# Minibinder replacements against a hemerythrin domain-containing protein

The target is a hemerythrin domain-containing protein from Phytoactinopolyspora.

Target sequence: MSESYAQRPDADVERAQAFGEQLVEVHGWLRAELSSIRREVDEFVAGRADAPAATRTPPSLTVQLRTRCLEFCADLHHHHTGEDGILFPALAEDVPELVPVLPKLQQQHMAVGRILDALQATLQDAADTDPAWVRAELARLSAELEAHLSDEEAQIVDAMNAMRQERVDALTAAAEAQAAQE

Starting binder: SVFRLFKAWQAEFGGDPEDFARPRFDELLREFARASGGPPSPADRREAKRQAGRALFRLKSEAV

The predicted pose of the binder on its target:
């Protein structure tokens, strides 16, 4: 057996999914949900364009679509909070070569977060929600998020896959303990 | 919180997060039926499926 597997072959056998692959799967969920929300908002805007237009009163999104957008914003904030608070500190300890990269990724989290904050603030006021504005902000979010996820995956997935299983288990336990307090 | 629901279920049944999606979906359908006073509609089923998938995402994203 190759000593390049100082990456713990036994740990790999016990894991149902490599840690970096778990990140890619979670990112796949984020990508797919945002794409689905964008499609529904696009269809909503297109369907409203076929009706006699009220020139000054923007139509409100449906309760369901507004809820999906707000939940997505909360879920993405939560994902980045876990990365900033748990995953990235562990990577900095275990993979010193990543230390210069992590602040860049955290800045990308903040840039994405500003778009999420704008969406949340606007959608919480349903009486003034302009679906065309939401559509444009979702497009901006989509571009920023995709650039961020691609960069993050290129930078950290291999390092995550190389983490020892004992370390991964400890991080998961810490995240579970924090979640239980909420 | 969905994490607490999962842990209670796991303590009883011993399953993994992927195994939780079906019982979560079934629970959501029961909740929707109670709220509406009737059998779940096709829209209720789509929403229950979406929320069960969201629960799985949240469980899997805790460490990442």
């Amino acid at each position: 057996m190759s000593e390049s597997y100082a990456q713990r072959p036994d740990a790999d056998v016990e894991r149902a999914q490599a840690f970096g692959e778990q990140l890619v799967e979670v990112h796949g969920w984020l990508r797919a949900e945002l794409s689905s929300i964008r499609r529904e908002v696009d269809e909503f805007v297109a369907g409203r364009a076929d009706a006699p237009a009220a020139t000054r009163t923007p139509p409100s999104l449906t309760v369901q679509l507004r809820t999906r957008c707000l939940e997505f914003c909360a879920d993405l904030h939560h994902h980045h909070t876990g990365e900033d608070g748990i995953l990235f500190p562990a990577l900095a300890e275990d993979v010193p070569e990543l230390v210069p990269v992590l602040p860049k990724l955290q800045q990308q989290h903040m840039a994405v977060g500003r778009i999420l904050d704008a969406l949340q603030a606007t959608l919480q006021d349903a009486a003034d929600t302009d679906p065309a504005w939401v559509r444009a902000e979702l497009a901006r979010l989509s571009a920023e998020l995709e650039a961020h996820l691609s960069d993050e995956e290129a930078q950290i997935v291999d390092a995550m896959n190389a983490m020892r299983q004992e370390r991964v288990d400890a991080l998961t336990a810490a995240a579970e303990a924090q979640a239980a307090q909420e | 919180s969905v994490f607490r629901l999962f842990k209670a279920w796991q303590a009883e049944f011993g399953g993994d997060p992927e195994d939780f999606a079906r019982p979560r979906f079934d629970e959501l359908l029961r909740e929707f039926a109670r709220a509406s006073g009737g059998p779940p509609s096709p829209a209720d089923r789509r929403e229950a499926k979406r929320q069960a998938g969201r629960a799985l995402f949240r469980l899997k994203s805790e460490a990442v």

All structures and binding effects here are computed, not measured, and may be mistaken.

1. The mutant carries p.Lys60Arg and p.Val64His. Binder Lys60, in helix 3, forms a salt bridge with target Glu25, while the terminal Val64 rests against target Phe19, Gln22, Leu23 and Val26. The pair is predicted to be severely damaging and is dropped. No reliable binding mode emerges, possibly because a polar imidazole suits valine's largely hydrophobic site poorly, although Arg60 may contribute.

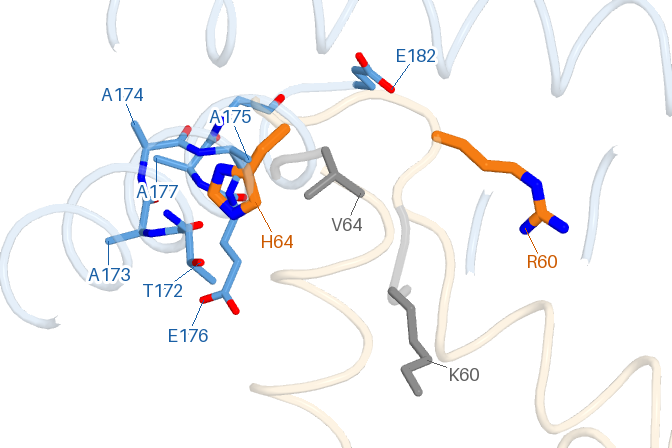
Replacements p.Val64His and p.Lys60Arg are overlaid on the parent pose near target Thr172 to Gln178, with old side chains gray, new ones orange and target residues blue. Dashes in these pictures mark polar contacts in a single prediction; a bond that most other predictions lack is treated as absent in the text.

2. Here p.Phe3Tyr accompanies p.Glu62Leu. Binder Phe3, in helix 1, lies against target Glu176, Ala179 and Ala180, and Glu62, in helix 3, hydrogen-bonds to target His78. This mutant outperforms the parent sequence in silico and takes its place. Tyr3 keeps the same partners, Leu62 grazes target Ala175, Glu176 and Ala179, and binder Gln51 gains a hydrogen bond to target Glu71. Removing a carboxylate near target Glu176 may help, but neither replacement is tested alone.

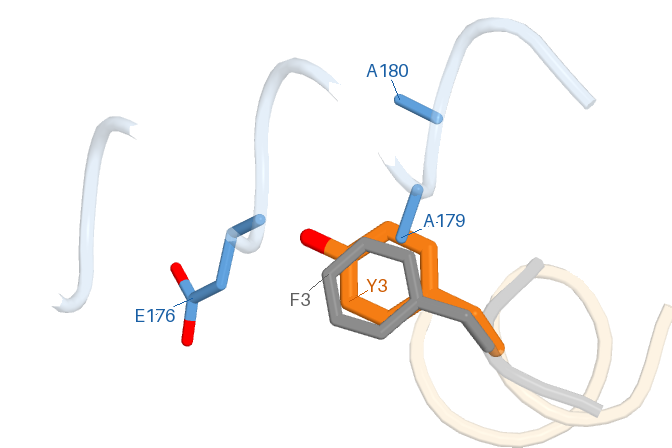
Replacement p.Phe3Tyr is shown with target Glu176, Ala179 and Ala180.

3. Helix 3 receives p.Arg50Ala and p.Leu56Ile. Binder Arg50 forms salt bridges with target Glu33 and Glu71, close to the like-charged target Arg68; Leu56 has no persistent target contact. The combination is computed to be highly unfavorable, so the parent sequence stays. The binder cannot be placed with confidence. Alanine cannot make those bridges, and a β-branched residue at 56 may also weaken the helix.

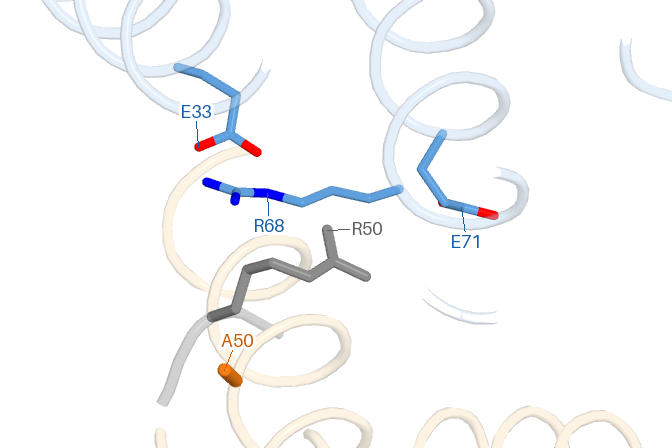
Replacement p.Arg50Ala is shown with target Glu33, Arg68 and Glu71.

4. With p.Tyr3Trp and p.Leu62Met, the changes fall on the ring beside target Glu176, Ala179 and Ala180 and the leucine that brushes the same helix. The mutant underperforms in silico and is set aside. Met62 settles against target Ala175 and Ala179, but Trp3 loses target Ala180, suggesting that the larger indole fits this surface less well.

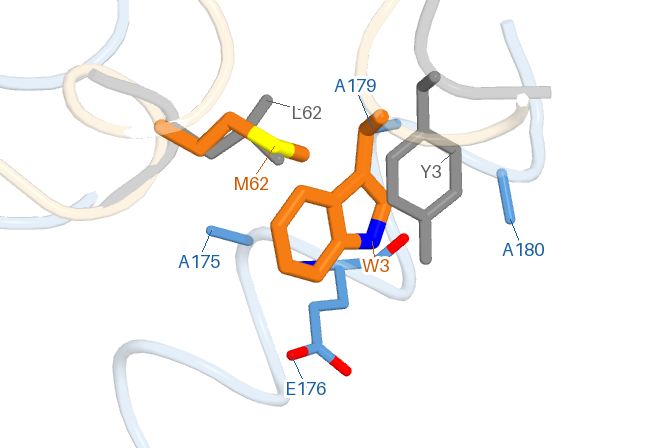
Replacements p.Tyr3Trp and p.Leu62Met appear beside target Ala175, Glu176, Ala179 and Ala180.

5. This mutant combines p.Lys7Pro and p.Ser61Lys. Binder Lys7, in helix 1, only just reaches target Glu176, and Ser61, in helix 3, sits against target Val26. The predicted damage is large, and neither is kept. No dependable complex is modelled. Proline could disrupt helix 1, and lysine could be too long for the space at 61.

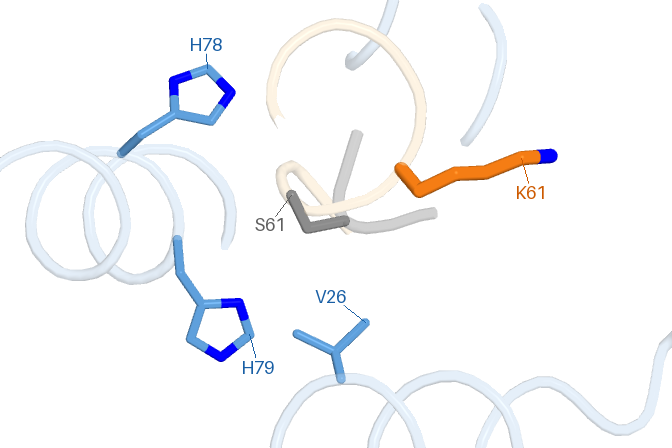
Replacement p.Ser61Lys is shown with target Val26, His78 and His79.

6. Replacements p.Tyr3Lys and p.Ser61Asn alter the ring lying on target Glu176, Ala179 and Ala180 and the serine touching target Val26. They are computed to be strongly unfavorable and are discarded. The binder's position becomes uncertain, so contacts offer no explanation; losing the flat aromatic surface is one plausible cause.

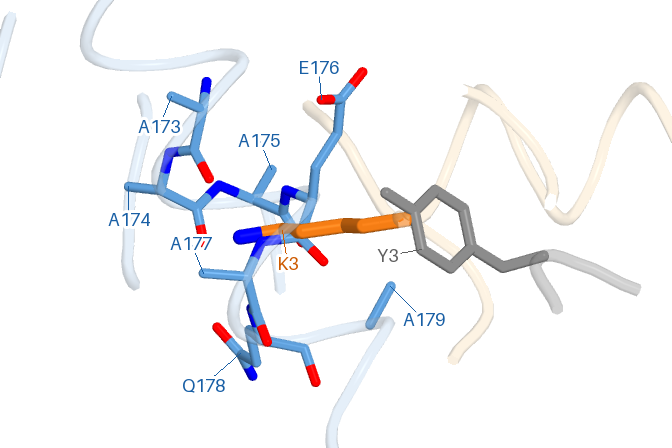
Replacement p.Tyr3Lys is overlaid on the parent pose beside target Ala173 to Ala179.

7. Helix 1 takes p.Tyr3His and p.Arg4Thr. Binder Tyr3 covers target Glu176, Ala179 and Ala180, while Arg4 hydrogen-bonds to the backbone of target Ala180 and Glu182. In silico the mutant underperforms the parent sequence, which is retained. The binder shifts, leaving His3 in marginal contact with target Asp169, Thr172 and Glu176, and Thr4 without a steady partner. The smaller side chains probably anchor helix 1 less well.

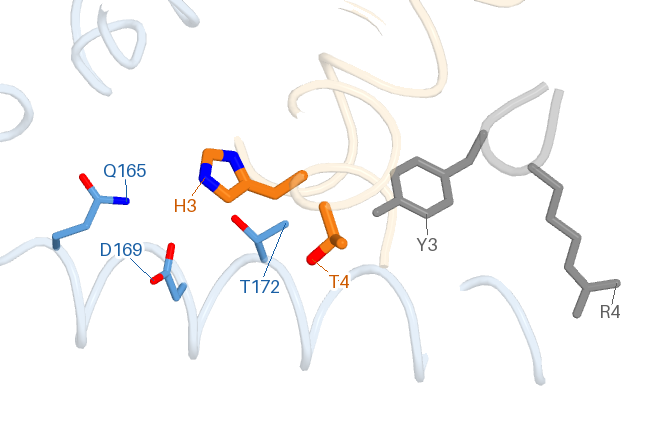
Replacements p.Tyr3His and p.Arg4Thr appear near target Gln165, Asp169 and Thr172, with the parent overlaid on the new pose.

8. The replacements are p.Arg50Ser and p.Leu56Asn. Binder Arg50 pairs with target Glu33 and Glu71, whereas Leu56 makes no lasting target contact. This pair is predicted to be very damaging and is not carried forward. No trustworthy arrangement of the complex results. The missing charge likely matters, and a polar residue at 56 might disturb the binder's own packing.

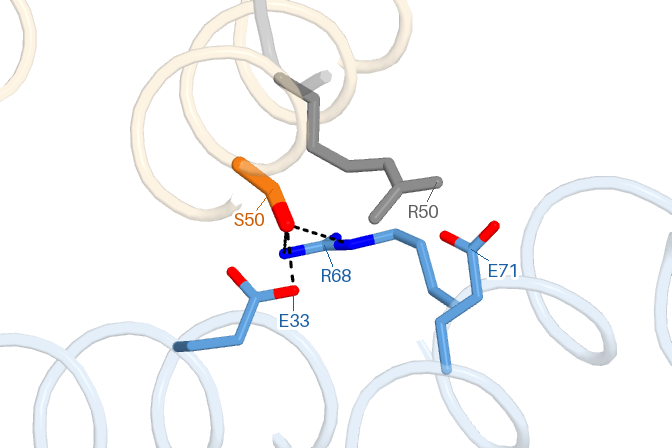
Replacement p.Arg50Ser is shown with target Glu33, Arg68 and Glu71.

9. Here p.Asp26Glu joins p.Ser61Asp. Binder Asp26, in helix 2, has no stable target partner, and Ser61 touches target Val26. The mutant is predicted to be advantageous and becomes the parent sequence. Asp61 keeps that contact and also lies against target His79, accepting a hydrogen bond. Binder Leu62 moves onto target Ala179, while some contacts lapse, including binder Gln51's bond to target Glu71. A short carboxylate meeting a histidine is the likeliest benefit, though Glu26 cannot be excluded.

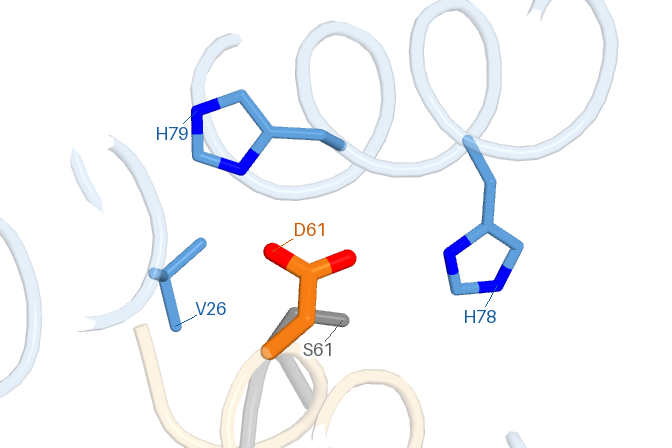
Replacement p.Ser61Asp is shown with target Val26, His78 and His79.

10. The mutant has p.Val2Thr in helix 1, with p.Pro23Tyr and p.Arg24Lys in helix 2. None of the old residues consistently touches the target. The set is computed to be favorable, and all three enter the parent sequence. The new residues also stay off the interface, although binder Ala63 gains target Phe19 and Thr172 and binder Leu62 eases away from target Ala175. The benefit may be indirect, perhaps through removing a helical proline.

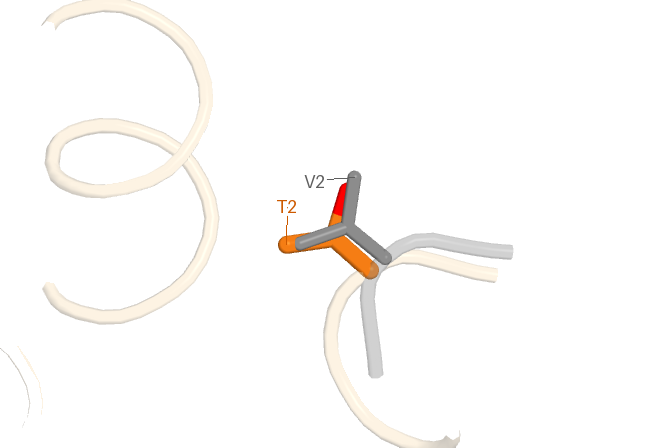
Replacement p.Val2Thr is shown, with no target residue near enough to draw.

11. Helix 3 now takes p.Lys60Arg and p.Asp61Tyr. Binder Lys60 has a salt bridge to target Glu25 and a backbone hydrogen bond to target Gln22; Asp61 contacts target Val26 and His79. The mutant greatly underperforms in silico and is dropped. Arg60 keeps only the salt bridge, and Tyr61 engages target His78, His79 and Gly82 but leaves Val26. Binder Ala63 and Val64 both lose contacts, so the added bulk may displace the tail.

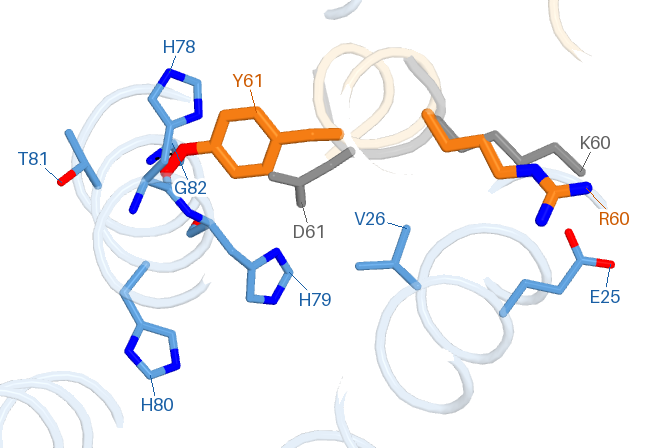
Replacements p.Asp61Tyr and p.Lys60Arg appear with target Glu25, Val26 and His78 to Gly82.

12. This mutant pairs p.Tyr3Phe with p.Ala35Glu. Binder Tyr3 rests on target Glu176, Ala179 and Ala180, and Ala35, in helix 2, has no regular target contact. The pair is predicted to be tolerated, with essentially no change, and the parent sequence stands. Phe3 makes the same contacts and Glu35 adds none. The hydroxyl thus seems dispensable, which tentatively points to position 62 for the gain in mutant 2.

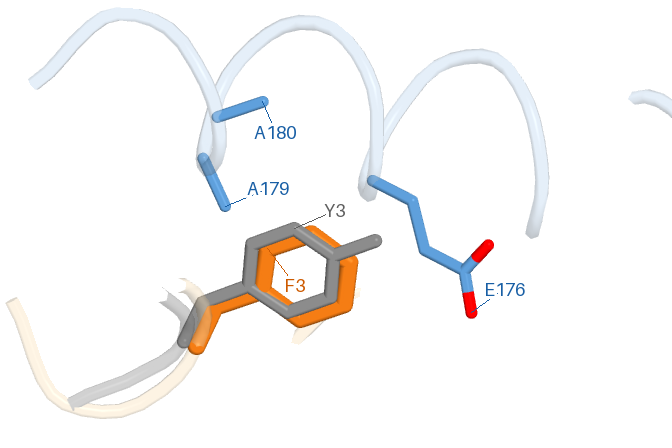
Replacement p.Tyr3Phe is shown with target Glu176, Ala179 and Ala180.

13. Replacements p.Arg4Met, p.Gly53Ser and p.Leu62Pro come together. Binder Arg4 leans on target Ala180, Gly53 in helix 3 skims target Trp29, and Leu62 grazes target Ala175, Glu176 and Ala179. The result is computed to be very unfavorable and is not kept. Met4 and Ser53 make only slight contacts, and the binder shifts to put Pro62 on target Phe19, Gln22 and Leu23. Binder Phe57 loses target Leu30 and Asp75 while gaining Glu25. Proline may distort the end of helix 3.

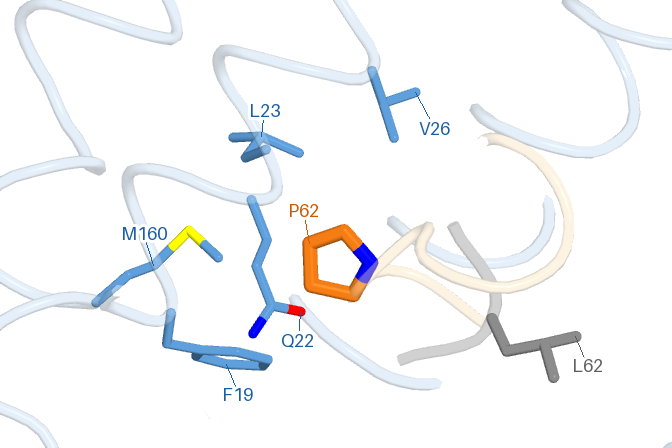
Replacement p.Leu62Pro appears with target Phe19, Gln22, Leu23, Val26 and Met160, with the parent overlaid on the new pose.

14. The mutant carries p.Arg4Tyr and p.Arg50Val. Binder Arg4 contacts target Ala180, and Arg50 bridges target Glu33 and Glu71. It underperforms in silico, leaving the parent sequence in place. Tyr4 finds no lasting partner, and Val50 touches only target Arg68. Binder Arg54 switches its salt bridge from target Glu71 to Glu33, approaching target Arg68, which probably compensates poorly for the lost charge.

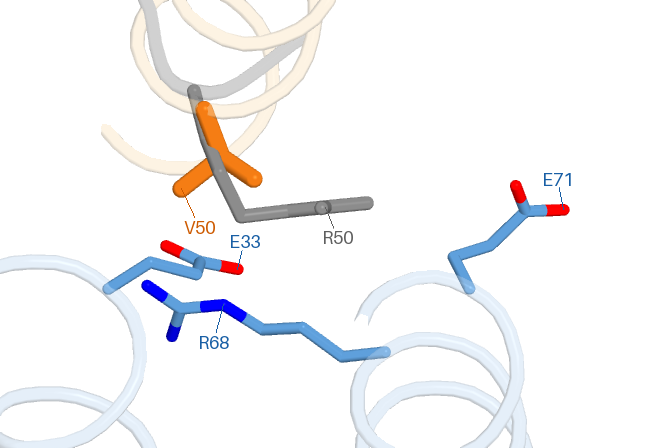
Replacement p.Arg50Val is shown with target Glu33, Arg68 and Glu71.

15. Here p.Arg50Lys accompanies p.Arg54Phe. Binder Arg50 pairs with target Glu33 and Glu71; Arg54, one turn along, pairs with target Glu71 and Asp75 and lies against target Trp29. These replacements are predicted to be highly damaging and are discarded. No credible binding mode remains. Phenylalanine cannot form salt bridges, and lysine may not reproduce the reach of arginine's guanidinium group.

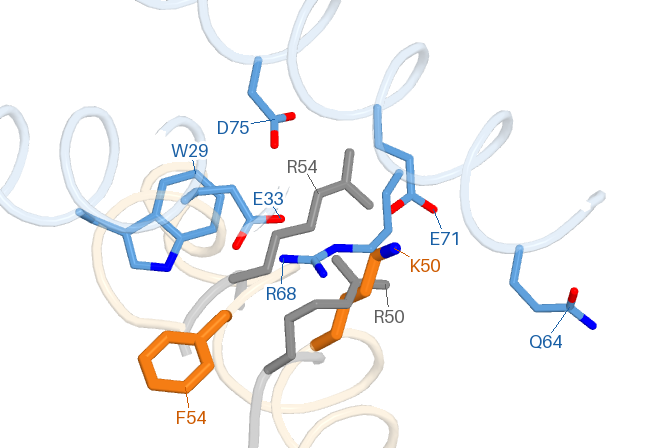
Replacements p.Arg54Phe and p.Arg50Lys are overlaid on the parent pose near target Trp29, Glu33, Arg68, Glu71 and Asp75.

16. With p.Arg50Asp and p.Gly53Val, the changes affect the arginine bridging target Glu33 and Glu71 and the glycine brushing target Trp29. The mutant is computed to be unfavorable and is not adopted. Val53 sits against target Trp29, but Asp50 merely grazes target Arg68, and the lost bridges probably outweigh the added packing. Since even charge reversal leaves a defined complex, the accompanying replacements likely contribute to the larger losses in mutants 3, 8 and 15.

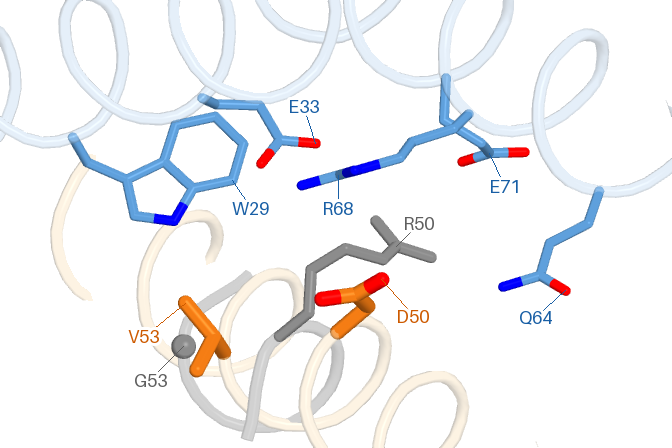
Replacements p.Arg50Asp and p.Gly53Val appear with target Trp29, Glu33, Gln64, Arg68 and Glu71.

The best design is mutant 10, which far outperforms the starting binder in silico and has a confidently predicted interface. It carries p.Val2Thr, p.Phe3Tyr, p.Pro23Tyr, p.Arg24Lys, p.Asp26Glu, p.Ser61Asp and p.Glu62Leu.

Final binder: STYRLFKAWQAEFGGDPEDFARYKFEELLREFARASGGPPSPADRREAKRQAGRALFRLKDLAV

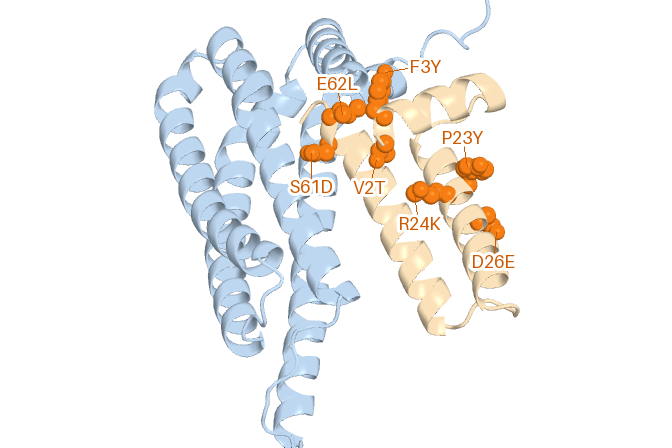
The final complex shows the target in pale blue and the binder in pale orange, with side chains that differ from the start as orange spheres.

The predictions favor an interface carried by binder helix 3, with arginines at 50 and 54 facing target Glu33, Glu71 and Asp75, lysine at 60 beside target Glu25, and aspartate at 61 meeting target His79. Binder Phe57, never replaced here, covers target Val26, Trp29 and Leu30, while the small nonpolar Ala63 and Val64 settle around target Phe19. Against target Glu176, Ala179 and Ala180, the favored binder has tyrosine or phenylalanine at 3, with arginine at 4 and leucine at 62 nearby. Although every replacement is tested in combination, the predictions argue against removing these arginines, placing bulky residues at 61 or histidine at 64, and introducing proline into the contacting helices.